# Round by round: a minibinder for a PrcB C-terminal domain-containing protein

The target is a PrcB C-terminal domain-containing protein from Micromonosporaceae.

Target sequence, possibly a single domain: MPFRTLFHGDTASSTTAGLFLIRTEDEWVREWEAWMRARRPTPAVPAVDWEAELVVVLTVGTRPASGYQVTIEQLAVRDHQLHVSAWEDRNGGAALDVITHPVHAVAMPLHDLGDDLYLVQRITTSKDD

Starting minibinder: MKITFSRQYYEGGNRRYPVIARSEEDGTSIQIVIQFATAEEAERFLADPENRKRLEELLEKLR

Predicted structure:
Amino acid sequence: MPFRTLFHGDTASSTTAGLFLIRTEDEWVREWEAWMRARRPTPAVPAVDWEAELVVVLTVGTRPASGYQVTIEQLAVRDHQLHVSAWEDRNGGAALDVITHPVHAVAMPLHDLGDDLYLVQRITTSKDD
Amino acid sequence: MKITFSRQYYEGGNRRYPVIARSEEDGTSIQIVIQFATAEEAERFLADPENRKRLEELLEKLR
Repeated sequence: MPFRTLFHGDTASSTTAGLFLIRTEDEWVREWEAWMRARRPTPAVPAVDWEAELVVVLTVGTRPASGYQVTIEQLAVRDHQLHVSAWEDRNGGAALDVITHPVHAVAMPLHDLGDDLYLVQRITTSKDD
Repeated sequence: MKITFSRQYYEGGNRRYPVIARSEEDGTSIQIVIQFATAEEAERFLADPENRKRLEELLEKLR
């Protein structure tokens, strides 16, 4: 299904690895502010139309350098459950030896997800040097 | 197949209490993630062997 990127990068403040949904502005603002708490000025919260969209967040946790990236490749709803396929890679250029936290957050159209909701995550890691 | 189970406390902008069942092969991981309202609910869910068995069956089906 189509989705649009709200944030895609490694500059968020410390996050744990996770996959979760955000359905309200209050949750989104709290998450954004936590990610951006070290940034001055703090970047504006990306706009989301909560009557039409929900947010999917994928984080892979801490990495030892810049240049790591996690990218949501496909979103699919099957049996009222959300399936997230993603790719983790490391660009081949020079990297800084700084701790990073790769995140991909996207807005997708609202769907009628099940009451006993579970999320399926598939992440493939590139083996390129 | 190696399947691992975990509970995590996510302390970002919002508190989250996931149970995670994970399988990994050849650079690809597949996870089932279930979010709970409290840590106690996540703990009870994962302590029940029937819930672990159901998650294992789901992971096998997804491979």

All structures and outcomes here are computed predictions, not measurements, and real binding may differ.

## Round 1

Q: Binder loop residue Y10 rests against target T16, F20 and E31 and hydrogen-bonds to E31. Nearby G12 grazes target E31 and A34, while E50 in binder helix 2 has no steady partner. What does Y10R+G12R+E50A do to the starting design?

A: The variant ranks far worse, so the start remains the working design. The binder shifts, with R10 against target A17, R12 brushing target T16 and A50 still free. Binder N14 loses its hold on target E27 and R30. Disruption of the loop is a likely cause, though no single replacement can be blamed.

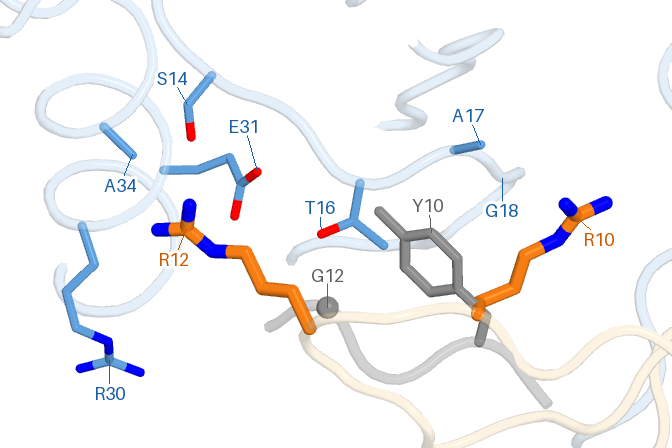
Y10R and G12R near target T16, A17 and E31, with the old binder overlaid on the new pose, old side chains gray, new ones orange and target residues blue. These views use one predicted model apiece and draw its polar contacts as dashes; the text goes by what most predictions agree on, which may be fewer bonds.

## Round 2

Q: T28, in binder strand 3, hydrogen-bonds to target T124. How does T28V, which trades its hydroxyl for a methyl group, fare?

A: It is computed to be highly unfavorable. V28 finds no lasting contact, the binder moves, and its G27 loses a backbone hydrogen bond to target T125. In this sequence context, the hydroxyl may help secure the end of the strand.

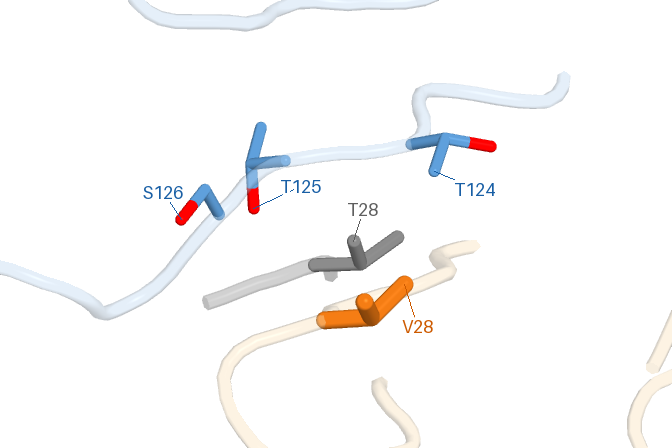
T28V beside target T124, T125 and S126, with the old binder overlaid on the new pose.

## Round 3

Q: In binder strand 1, T4 has no steady target contact and Q8 just reaches target A17. In strand 3, I34 lies against target Y118. What follows from T4N+Q8A+I34L?

A: This is a far poorer predicted binder. It cannot be placed reliably on the target, so no new contacts explain the result. T4N and I34L both remove beta-branched residues, which generally suit strands, but their separate effects are unknown.

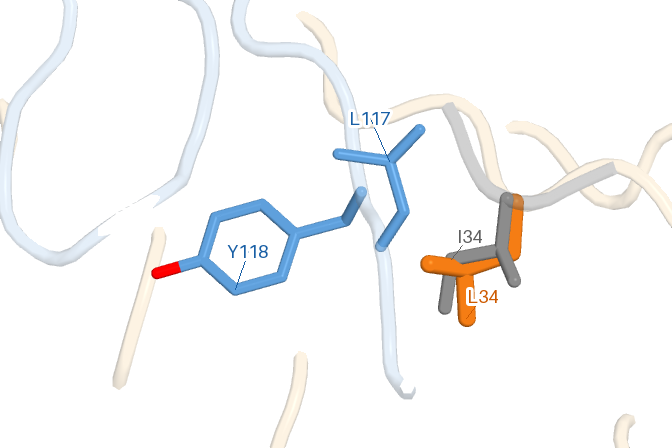
I34L near target L117 and Y118, with the variant overlaid on the earlier pose.

## Round 4

Q: Binder loop residue G12 makes only glancing contact with target E31 and A34. What happens with G12R alone?

A: The replacement is predicted to be severely damaging, and no dependable bound arrangement emerges. Although arginine could in principle pair with target E31, the loop may need glycine's small size or its unusual backbone angles.

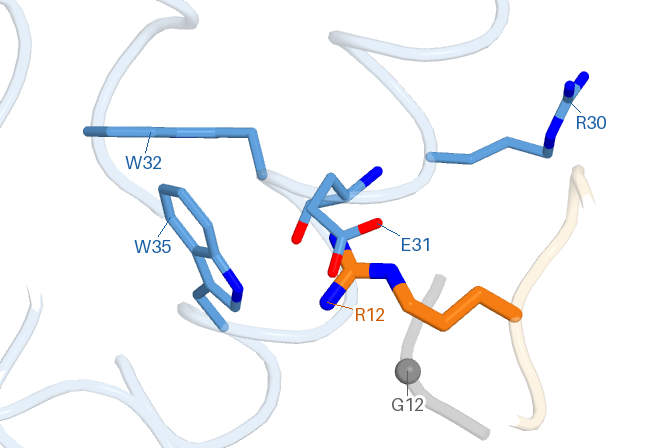
G12R near target R30, E31 and W35, with the variant overlaid on the earlier pose.

## Round 5

Q: V33, in binder strand 3, shares a backbone hydrogen bond with target L119. How does V33M compare?

A: It ranks worse, even though M33 keeps that bond and adds side-chain contact with target G18, L19 and L119. The contacts do not explain the decline. Perhaps flexible methionine supports the strand less well than beta-branched valine.

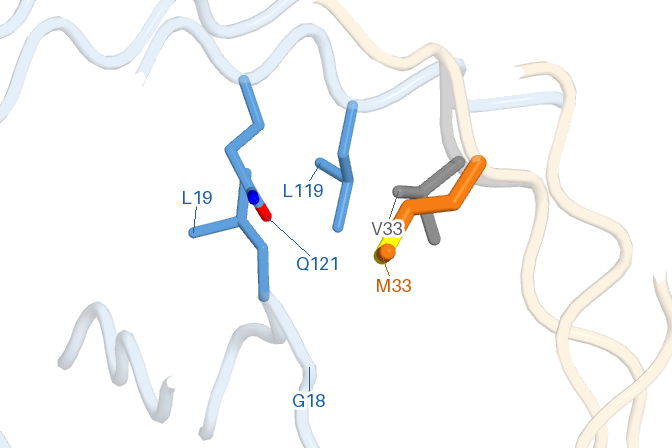
V33M among target G18, L19, L119 and Q121.

## Round 6

Q: D48 sits in a binder loop without regular target contact. What is the effect of removing its charge through D48N?

A: The change is predicted to be tolerated, with about the same rank, and is not carried forward. N48 also stays clear of the target, which suggests that this charge matters little to the interface.

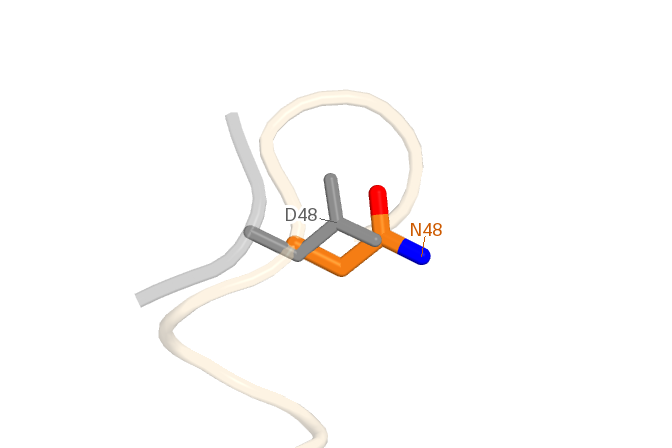
D48N, with no target residue close enough to draw.

## Round 7

Q: Binder Y10 contacts target T16, F20 and E31, and its loop neighbor N14 hydrogen-bonds to target E27, R30 and E31. In strand 3, binder Q31 lies against target Q121 and pairs with its backbone. What does Y10N+N14Y+Q31M do?

A: The result is expected to be a much weaker binder. M31 preserves the contacts with target Q121, but N10 and Y14 both disengage and the binder shifts. Its R16 loses target F20 and E31, and its T28 loses the bond to target T124. Release of the loop probably matters most, although the replacements are not tested separately.

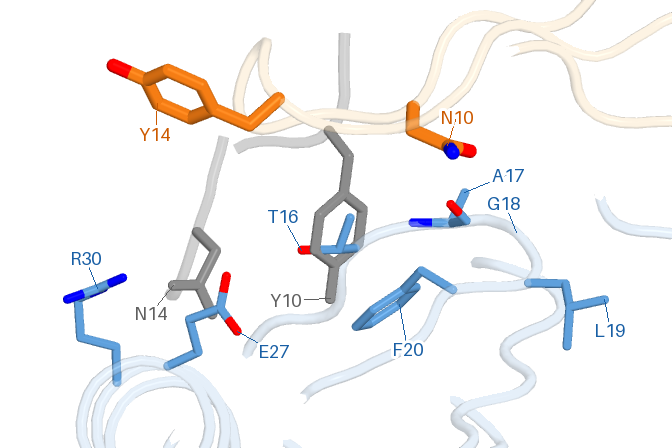
Y10N and N14Y with target T16, F20, E27 and R30.

## Round 8

Q: Binder T28 hydrogen-bonds to target T124, binder Q31 touches and pairs with target Q121, and L58 in binder helix 2 leans on target Y118. How does T28V+Q31A+L58I fare?

A: The combination ranks better and becomes the working design. V28 only skims target I123 and T124, A31 keeps the backbone bond, and I58 stays against target Y118. Binder R22, in strand 2, gains a hydrogen bond to target Q121, possibly because the smaller alanine makes room. No single replacement can take the credit, but since T28V alone ranks far worse, its companions apparently offset or remove its cost.

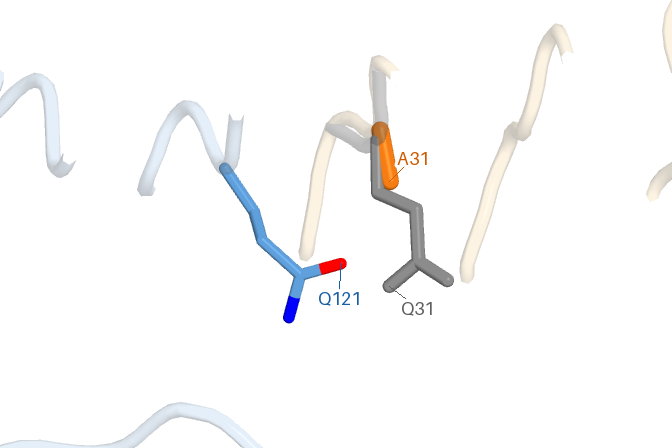
Q31A beside target Q121.

## Round 9

Q: Binder Y10 now hydrogen-bonds to target S14 as well as E31, and still meets target T16 and F20. In strand 3, binder S29 and V33 pair with the backbones of target I123 and L119. What comes of Y10R+S29T+V33I?

A: The set is computed to be very unfavorable and is dropped. The backbone bonds survive and I33 reaches target L19, but R10 merely brushes target T16 and E31, and binder R22 loses target Q121. Losing the tyrosine is a plausible cause, though this round does not isolate it.

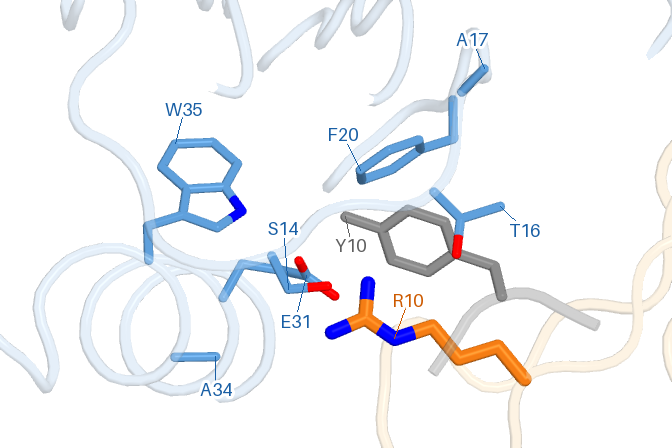
Y10R with target S14, T16, F20 and E31.

## Round 10

Q: Binder loop residue E11 lies between Y10 and G12 and has no steady target partner. What does shortening it with E11D do?

A: The rank is essentially unchanged, and the working design keeps E11. D11 makes no lasting contact either, so the length of this acidic side chain seems unimportant.

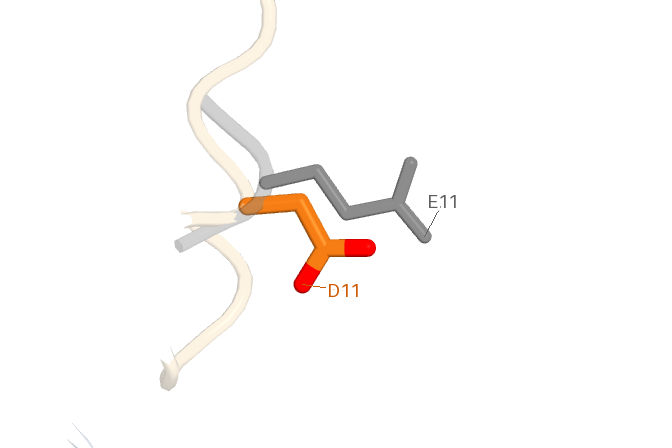
E11D, with no target residue within drawing range.

## Round 11

Q: Binder Y10 nestles against target T16, F20 and E31, with hydrogen bonds to target S14 and E31. What does Y10R do by itself?

A: It gives a far poorer predicted binder. R10 touches target F20 and forms a salt bridge with target E31, but binder R16 loses its own bridge to that glutamate, and binder I58 leaves target Y118. A new charge pair apparently cannot substitute for tyrosine's broad ring and hydroxyl.

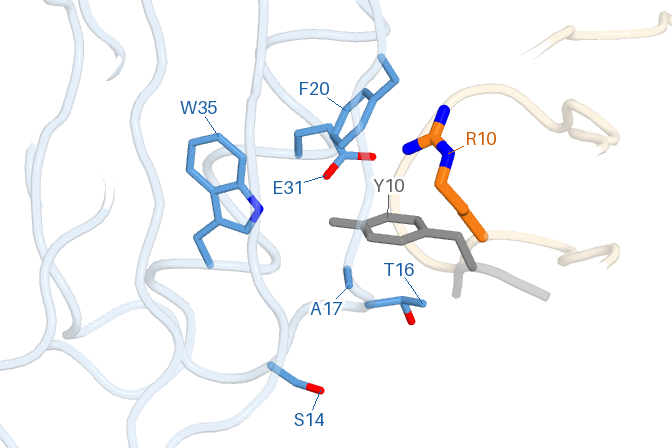
Y10R near target S14, T16, F20, E31 and W35.

## Round 12

Q: Binder A31 pairs with the backbone of target Q121. In binder helix 2, I58 contacts target Y118, while L62 touches target V120 and hydrogen-bonds through its backbone to target R122. How does A31E+I58G+L62E compare?

A: It is expected to be a far weaker binder, and its position on the target is too uncertain to assign contacts. Glycine may destabilize the helix, and glutamate is a poor match for nonpolar target V120, but the share of each replacement is unknown.

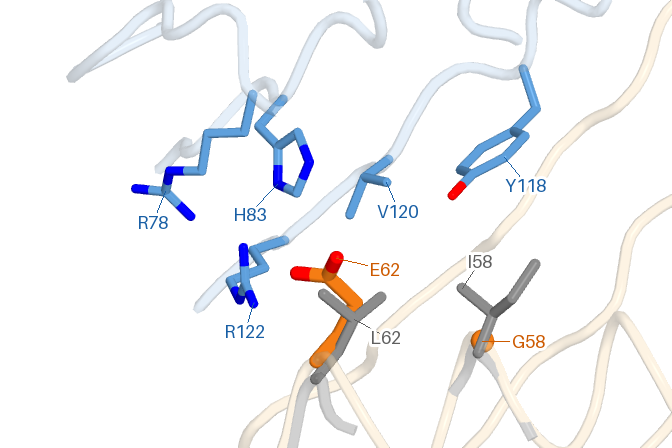
L62E and I58G near target Y118, V120 and R122, with the variant overlaid on the earlier pose.

## Round 13

Q: Binder V33 meets the target through its backbone hydrogen bond to L119. What does V33I do by itself?

A: The replacement is predicted to be advantageous and joins the working design. I33 keeps the bond and adds contact with target L19 and Q121. Methionine also adds contacts here yet ranks worse, so the likely benefit is extra reach combined with a beta-branched shape. This also suggests that V33I is not the source of the decline in round 9.

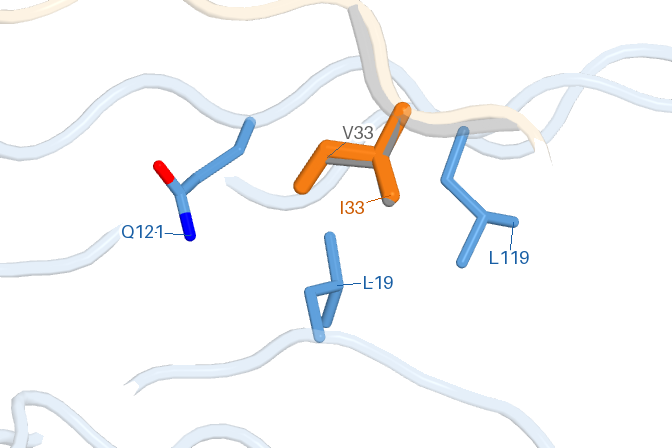
V33I with target L19, L119 and Q121.

## Round 14

Q: With I33 in place, binder Y10 still sits against target T16, F20 and E31 and hydrogen-bonds to E31. How does Y10R fare in this setting?

A: Again it ranks far worse. R10 contacts target F20 and forms a salt bridge with target E31, but misses target T16. No contacts are lost elsewhere this time, which points to the fit of tyrosine itself as what matters.

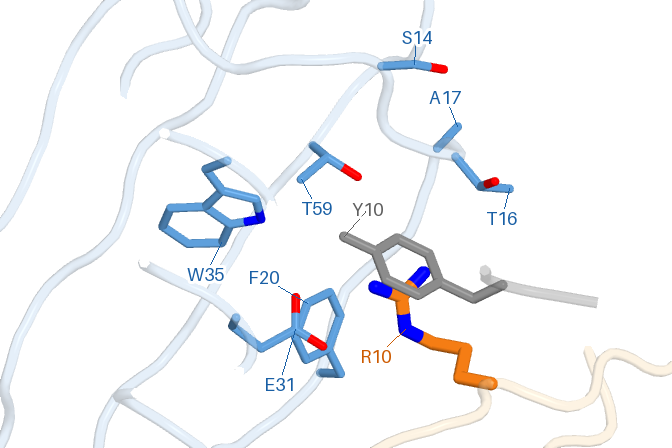
Y10R among target T16, F20, E31 and T59.

## Round 15

Q: L55, in binder helix 2, makes no consistent contact with the target. What is the effect of L55M?

A: It is computed to be about neutral, and L55 stays. M55 does not engage the target either, and the helix presumably accommodates both of these similarly sized nonpolar residues.

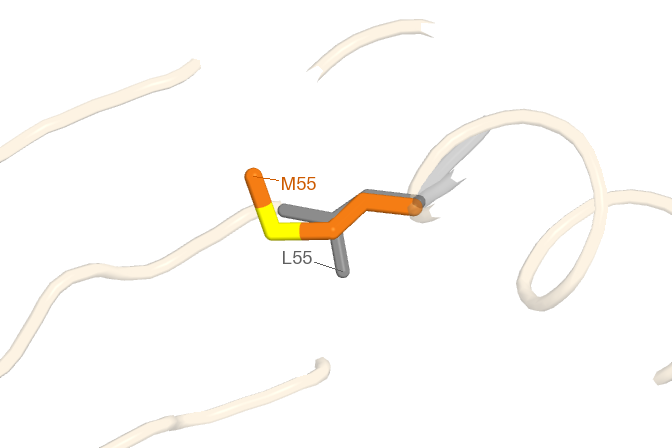
L55M, with no target residue near enough to show.

## Round 16

Q: Binder Y10 contacts target T16, F20 and E31, binder G12 grazes target E31 and A34, and the binder's terminal R63 has no steady partner. What does Y10R+G12R+R63Q do?

A: Together they are predicted to be highly damaging, despite new contacts. R10 touches target F20, R12 forms a salt bridge with target E31, and Q63 brushes target R122. Binder Q8, A31 and Q35 gain contacts with target A17, Q121 and L117, respectively. However, binder N14 loses target E27 and R30, as in round 1. The original loop arrangement seems to be worth more than these gains.

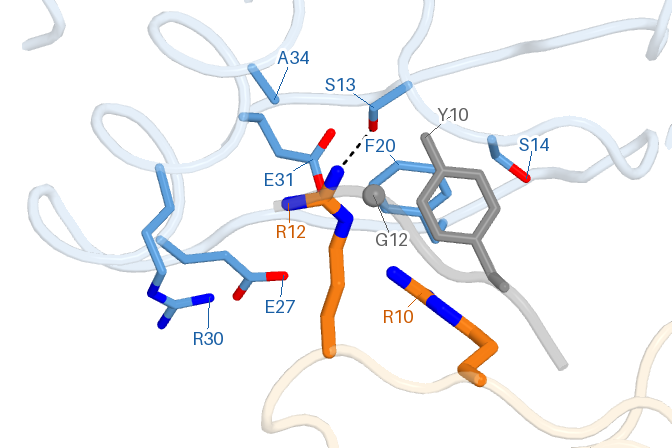
Y10R and G12R with target F20, E27, R30 and E31.

## Round 17

Q: In the working design, Q35 of binder strand 3 lightly touches target L19 and F20. What follows from the nonpolar replacement Q35L?

A: The variant is a much poorer predicted binder and is set aside. L35 settles against target L19 and L117 and pairs with the backbone of L117, but the binder shifts. Its Y10 loses target T16 and its N14 loses target E27, while its R16 bonds to the backbone of target D115 and its I33 leans on target L119. Binder E41 also approaches target D116, a like charge. The local gain probably comes at the expense of the loop's fit.

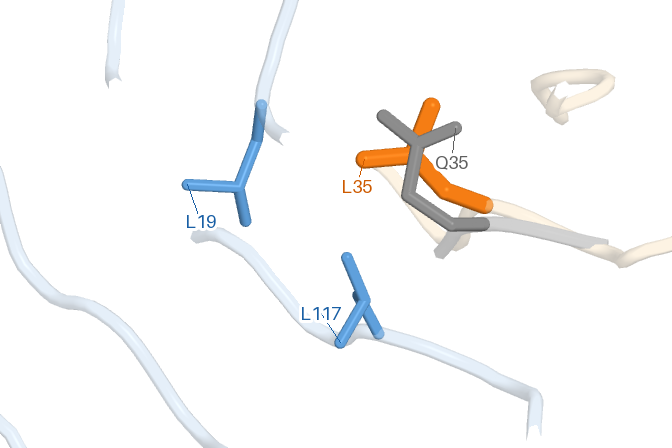
Q35L beside target L19 and L117, with the old binder overlaid on the new pose.

## The final design and what the predictions favor

The best design overall carries T28V+Q31A+L58I from round 8 and V33I from round 13, and it ranks far better than the start.

Final sequence: MKITFSRQYYEGGNRRYPVIARSEEDGVSIAIIIQFATAEEAERFLADPENRKRLEEILEKLR

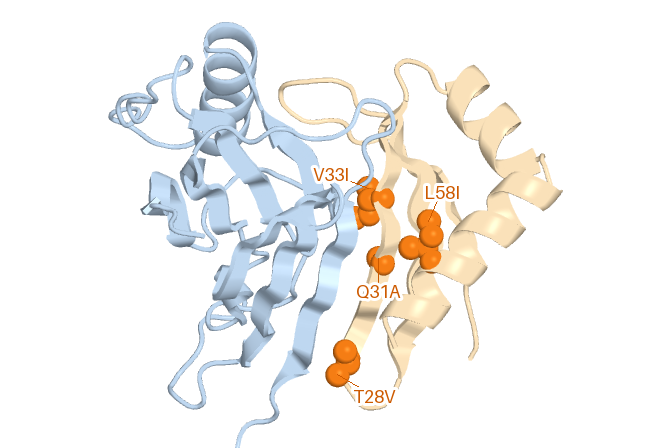
The whole final complex, with the target pale blue, the binder pale orange and side chains that differ from the start as orange spheres.

The predictions favor a binder that pairs edge to edge with a target strand, with binder G27, S29, A31 and I33 making backbone hydrogen bonds to target T125, I123, Q121 and L119. At position 33, isoleucine is preferred to valine, and valine to methionine. Alanine suffices at 31 in the company of V28 and I58, with binder R22 bonding to target Q121. Nonpolar side chains flank this pairing: binder I32, I34 and I58 gather around target Y118, binder I30 meets target R122, and binder L62 covers target V120.

They also favor an intact binder loop over target F20 and the helix bearing E27, R30 and E31. That means tyrosine at 10 for its ring and hydroxyl, glycine at 12, a hydrogen-bonding asparagine at 14, and arginine at 16 to pair with target E31. Conservative replacements at binder positions 11, 48 and 55 make little computed difference.

The predictions argue against arginine at 10 or 12, leucine at 35, T28V on its own, and the combination that puts glutamate at 31 while stripping the nonpolar side chains from 58 and 62. In these models, added contacts do not make up for displacing the loop.